Shaping a minibinder for a Lachnospiraceae protein-tyrosine-phosphatase

Our target is a protein-tyrosine-phosphatase from Lachnospiraceae: MPEMIDMHCHIIPGVDDGARTKKDVRELLLMEYKSGVRHIVMTPHYRKGMFEPTEQLVKKRADYVRREIETLGIDMKVHLGCEYHANSEMVKEFTENKRFRMNGGKFVLVEFSSRHNFVQIRNWIYELVKAGFRPIIAHVERYRAVVDKKALVEELIELGAWIQVDAGALLGEQGWKLKMISRRLLKNEQIHFIGSDAHDSQRRVPNLELCRSYVVKKMGEKYAQELFFGNPQALLKKS

Our starting design is a minibinder of 66 residues: SLWVDNPKDEKNDVFDVAPAWAAQLEINFAKIERGAAEGKTKSEEYLTALENYQKLLPLYQRVLAQ

Backbone model:
Amino acid sequence: MPEMIDMHCHIIPGVDDGARTKKDVRELLLMEYKSGVRHIVMTPHYRKGMFEPTEQLVKKRADYVRREIETLGIDMKVHLGCEYHANSEMVKEFTENKRFRMNGGKFVLVEFSSRHNFVQIRNWIYELVKAGFRPIIAHVERYRAVVDKKALVEELIELGAWIQVDAGALLGEQGWKLKMISRRLLKNEQIHFIGSDAHDSQRRVPNLELCRSYVVKKMGEKYAQELFFGNPQALLKKS
Amino acid sequence: SLWVDNPKDEKNDVFDVAPAWAAQLEINFAKIERGAAEGKTKSEEYLTALENYQKLLPLYQRVLAQ
Repeated sequence: MPEMIDMHCHIIPGVDDGARTKKDVRELLLMEYKSGVRHIVMTPHYRKGMFEPTEQLVKKRADYVRREIETLGIDMKVHLGCEYHANSEMVKEFTENKRFRMNGGKFVLVEFSSRHNFVQIRNWIYELVKAGFRPIIAHVERYRAVVDKKALVEELIELGAWIQVDAGALLGEQGWKLKMISRRLLKNEQIHFIGSDAHDSQRRVPNLELCRSYVVKKMGEKYAQELFFGNPQALLKKS
Repeated sequence: SLWVDNPKDEKNDVFDVAPAWAAQLEINFAKIERGAAEGKTKSEEYLTALENYQKLLPLYQRVLAQ
């Protein structure tokens, strides 16, 4: 069973719309472990006006997840991150170290509103890169302003963006449109990360094992290894 | 902060988000009301508050139904 790293997971309990119970945390950990995941970057939302947990609360609840791993006796490691919802304060907040970066390094996982256009998204990517960060665009398949043309995705990549697609999109669990878009991105080799975006053990579950099998079938083992292990391994290095 | 650590959460097996979400909903709705009264329904502040309210309300209602 190939080892995987899940770089997008809402497992920290009670800080966003992800995990809420001890059972949620336990079942998420066991589902990830069973699938071959050995590292999770925990990425609770930070979204001004919607999810604003304090860093102290997030750290405390992350420690709870670590204790549950010890209780379960599984060989799993978890790392702090954040899924940051872009706004006018984003670059300043990362520069001032007010929000968690992916494992404390230079990578930052960012998402956008459906109201944001390509120019706004491009400008934020540019400013993050200029400030010395490595922006990862979360679930890029959801942003029609970006994915409508192959060249727009390539423009963001050339600017310094990294592309994350949800496993559920590739599997068709998020509808046929996101399936078609995400599979086109895969064929174009425009994807750097595949994350579960898991929120619970019932509706939005961890699904990396099945997704990896699909990617192996369509693109081969070497490319799947990059998307599920090699590329996200860079997130575990603090640089 | 609206997001307060409740020591009973770990004891009760549930990490309760409802008070924080209720407070966020009230803040967003106040911005919606103010924007509507001032005729600023196309402003970034109004549109952001509306989007946040519309997304958070059904999540909050689901938590209350449990």

The site is mostly loops, with a helical flank. The binder's N-terminal stretch lays W3 and F15 against a surface that includes the target's P13, V15, L57 and Y64, bordered by lysines and arginines. The binder's second and third helices meet the target loop from R47 to E52, and the third also reaches target R115.

Every structure here is a computed model, and every outcome is a prediction drawn from such models, not a measurement. We compare each variant with the baseline, the best design so far.

We begin with F15Q. In a binder loop, F15 rests against the target's P13, R20, T21, R61 and Y64, and shares a backbone hydrogen bond with R20. With this swap applied, predicted binding is reduced. The glutamine finds no lasting contact, and the pose shifts, moving binder W3 toward target R61 and Y64. The ring probably anchors this loop, so F15 stays.

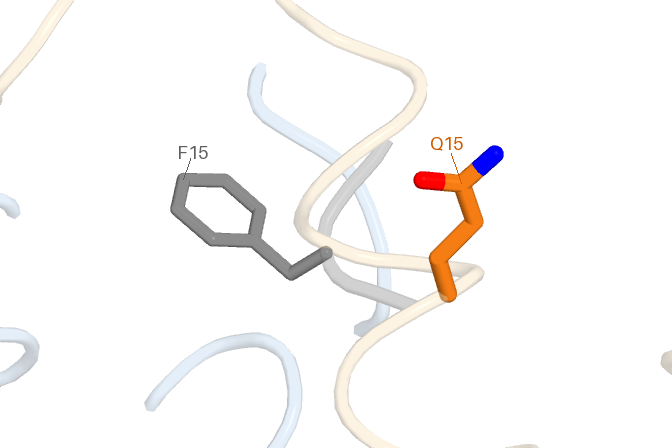
F15Q, with the old binder laid onto the new pose; in close-ups the old side chain is gray, the new one orange, and any target residues blue. Dashes in these pictures mark polar contacts in a single prediction; the text follows the consensus of the predictions, so the two can differ.

Next is E51A, in the binder's third helix. The glutamate forms salt bridges with target R47 and R115 and a hydrogen bond with S113. In the model, this swap seems to hurt binding. Alanine only grazes R47, and binder L47 loses touch with R115. An acid between these arginines likely helps hold the patch together, and E51 remains.

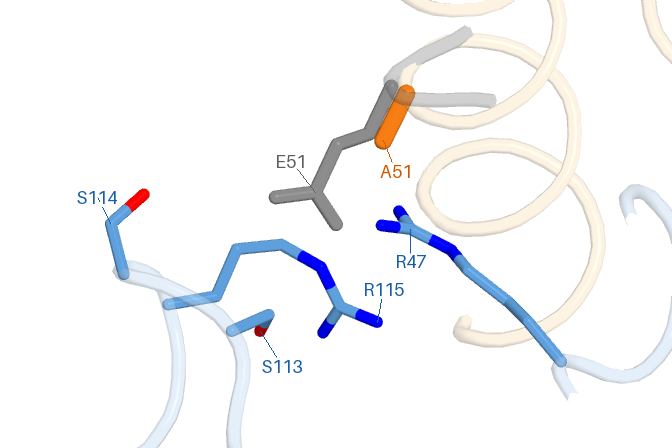
E51A beside target R47, S113 and R115.

Now take F15W, replacing the phenylalanine that lies among target P13, R20, T21, R61 and Y64. With it in place, the binder is predicted to match the baseline. Tryptophan keeps the backbone bond and most of those neighbors, and adds target K22, while binder D9 loses its salt bridge to R61. Another aromatic ring can apparently do the same job. A tie leaves the baseline unchanged.

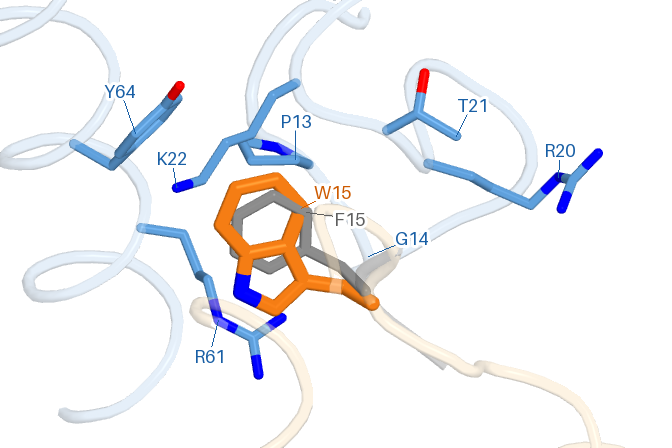
F15W among target P13, R20, T21, K22, R61 and Y64.

V17F changes a valine in the binder's second helix that sits against target G14. Computed binding is far down against the baseline. The pose shifts: the new ring takes up the target surface that binder F15 had occupied, including P13, R61 and Y64, and binder W3 leaves target V15, F51 and E52. There is probably too little room for a ring in the original arrangement. Valine stays.

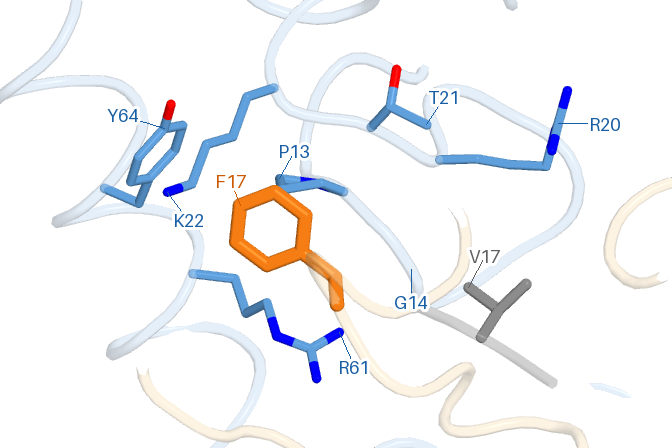
V17F, with the old binder laid onto the new pose, near target P13, G14, R61 and Y64.

Consider V14Y, at a binder loop position that only brushes target R20 and T21. With this swap applied, binding is expected to be maintained. Tyrosine leans on T21, while binder F15 loses its packing against R20. Gain and loss may cancel, and the swap is not kept.

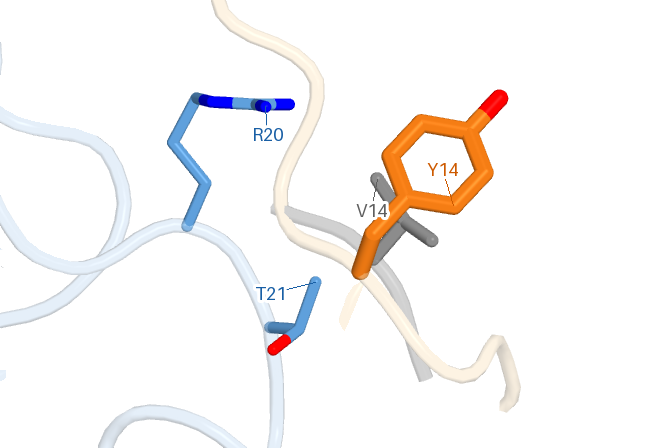
V14Y next to target R20 and T21.

L47M alters a leucine in the binder's third helix that lies along target R115. By prediction, it seems not to matter for binding. Methionine touches the same arginine, which suggests that either nonpolar chain can cover it. The baseline keeps leucine.

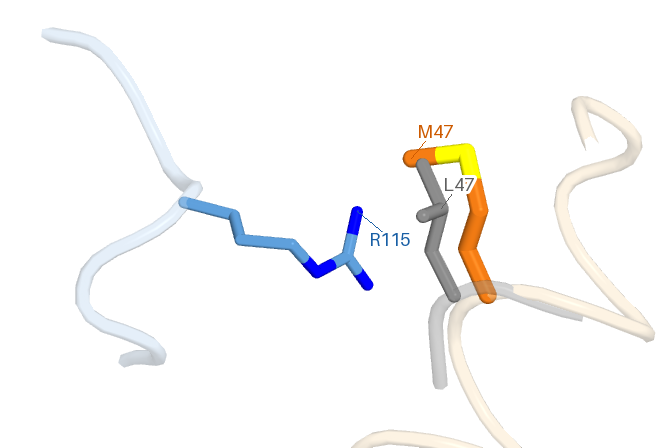
L47M alongside target R115.

Back in the binder loop we have D13E. The aspartate is hydrogen-bonded to target K22, backbone to backbone. With glutamate in place, the modelled binder appears to match the baseline. That bond persists, and another forms to the backbone of target K23, with no evident benefit. This swap is set aside.

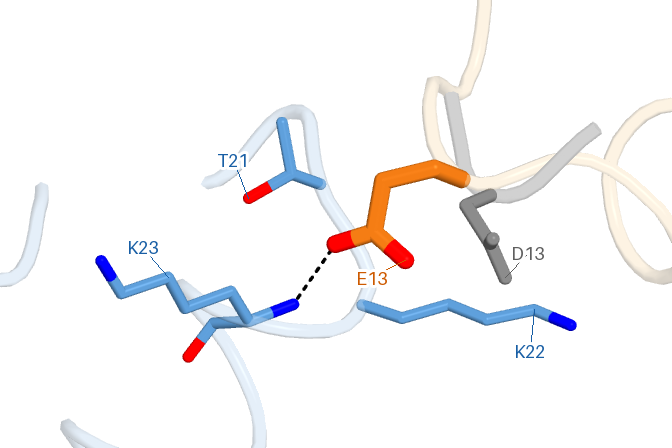
D13E with target T21, K22 and K23.

D13G removes the side chain of that same aspartate, whose backbone meets target K22. Predicted binding is up against the baseline. Glycine keeps the bond, while binder E10 loses a backbone hydrogen bond to K22, so the contacts don't explain the gain. Perhaps glycine lets the loop adopt a shape that is awkward for either acid. We carry D13G forward.

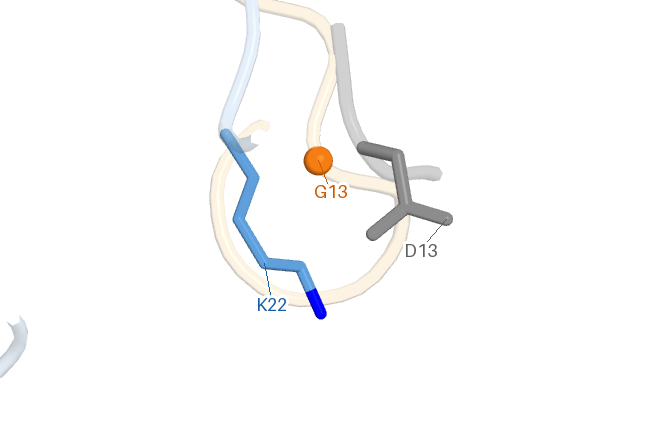
D13G beside target K22.

On this baseline comes E10Y, in the binder's first helix. The glutamate touches target Y64 and forms a salt bridge with R67. With the swap applied, predicted binding is enhanced. Tyrosine settles against target R61 and Y64 and hydrogen-bonds to R61. The R67 bridge goes, as does the one from binder D9 to R61. A broad ring with a polar tip may be worth more here than charge pairs that compete with water. E10Y joins the baseline.

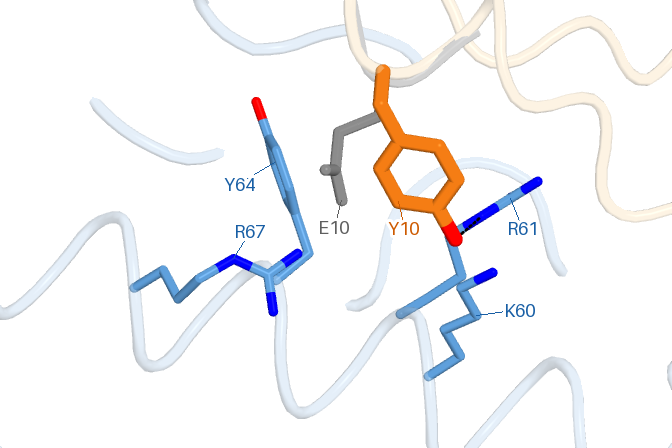
E10Y among target K60, R61, Y64 and R67.

Y10H replaces that tyrosine, with its hold on target R61 and Y64. In the model, this seems to hurt binding badly. Histidine makes only glancing contact with R61. It is aromatic too, but probably too short to supply both the packing and the hydrogen bond. Tyrosine stays.

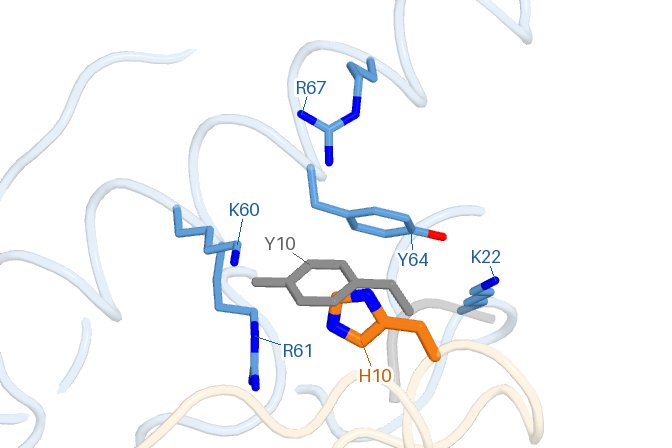
Y10H with target K22, K60, R61, Y64 and R67.

We turn to N28F, in the binder's second helix, where asparagine hydrogen-bonds to the backbone of target G49. With it in place, the binder is predicted to fall far short of the baseline. The model cannot place the binder reliably, so we have no new contacts to read. Phenylalanine cannot make that bond, and its bulk may crowd the target loop. N28 is retained.

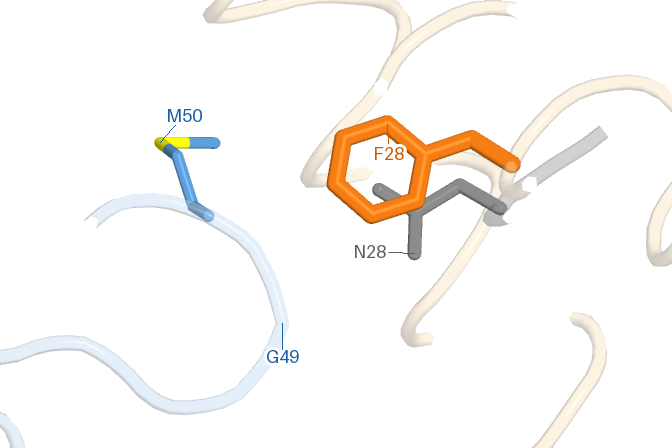
N28F near target G49 and M50.

V17L returns us to the binder valine facing target G14. Computed binding is down against the baseline. Leucine touches G14 and also target R20; binder V63 loses R20, and binder L59 gains target D17 and F51. So added contacts need not help. Together with V17F, this suggests a space sized for valine, which stays.

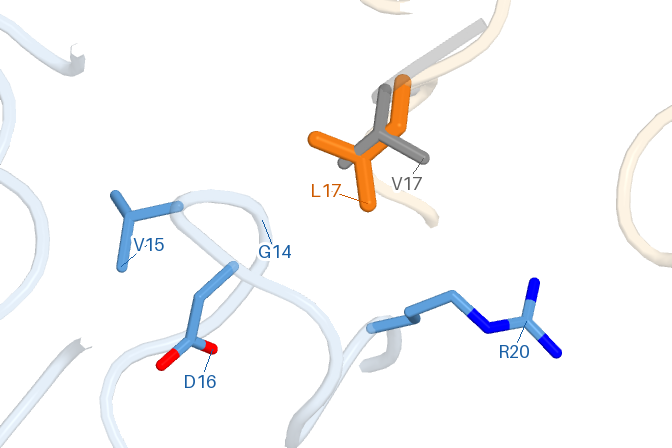
V17L beside target G14, V15, D16 and R20.

F15M exchanges the binder ring that spans target P13, R20, T21, R61 and Y64. With this swap applied, expected binding is greatly reduced. Methionine retains P13, R61 and the backbone bond, but gives up packing against R20, T21 and Y64. Across the swaps here, the likely requirement is a flat aromatic face, with nonpolar character alone falling short. We keep F15.

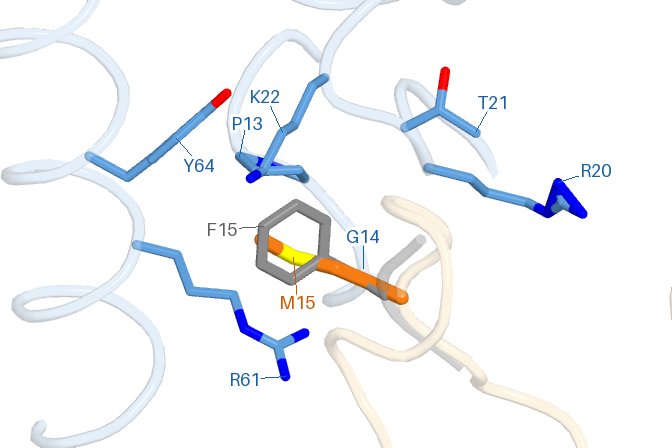
F15M among target P13, R20, T21, R61 and Y64.

Then there is W3M, in the loop near the binder's N-terminus. Tryptophan covers target V15, F51, E52, P53 and L57. By prediction, the swap seems to make little difference to binding. Methionine reaches all of them except E52, so this patch may need only a sizable nonpolar group. The baseline keeps W3.

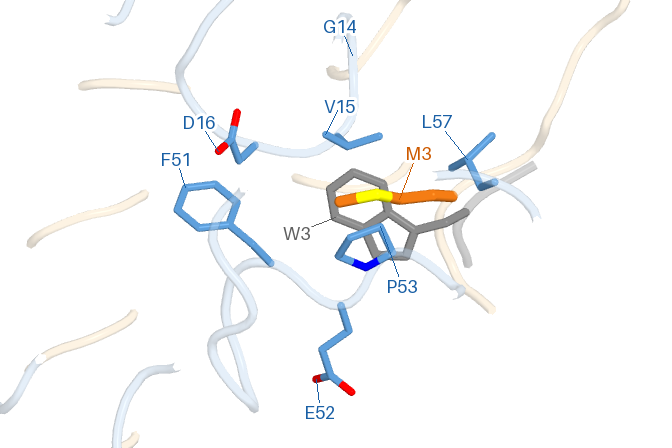
W3M against target V15, F51, E52, P53 and L57.

K11E reverses a charge in the binder's first helix, where the lysine has no persistent contact with the target. With it in place, the binder is predicted to outbind the baseline. Glutamate has no regular partner either. Farther away, binder N52 gains a hydrogen bond to the backbone of target G49 and contact with M50, while binder Q24 loses its bond to target E52. These contacts offer no clear explanation, though a negative charge may suit this lysine- and arginine-rich site at a distance. K11E is kept.

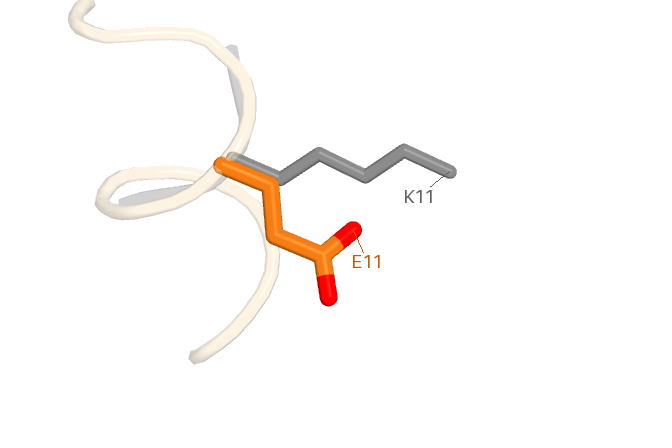
K11E, with no target residue close enough to be drawn.

The best design overall is therefore E10Y/K11E/D13G. It is predicted to bind far better than the start, and its interface is modelled with confidence.

Here is its sequence: SLWVDNPKDYENGVFDVAPAWAAQLEINFAKIERGAAEGKTKSEEYLTALENYQKLLPLYQRVLAQ

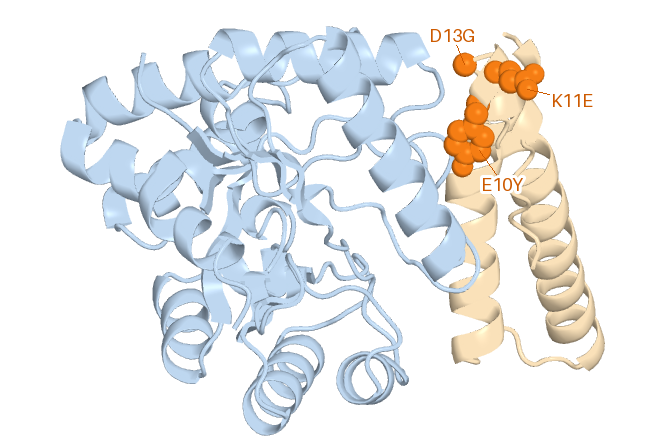
The whole final complex, target pale blue and binder pale orange, with the changed side chains of E10Y/K11E/D13G as orange spheres.

So what does this target want? The predictions favor aromatic rings against its R61 and Y64: tyrosine at binder position 10, and phenylalanine or tryptophan at 15. They favor a compact valine at binder position 17, asparagine at 28 to meet the backbone of target G49, and glutamate at 51 between target R47 and R115. The binder's G13 and E11 are favored too, for less certain reasons.

There is some freedom at binder positions 3 and 47, where methionine serves about as well, and at 14, which accepts tyrosine. What the predictions advise against is removing the ring at 15, shrinking 10 to histidine, adding bulk at 17, putting phenylalanine at 28, or trimming the acid at 51 to alanine.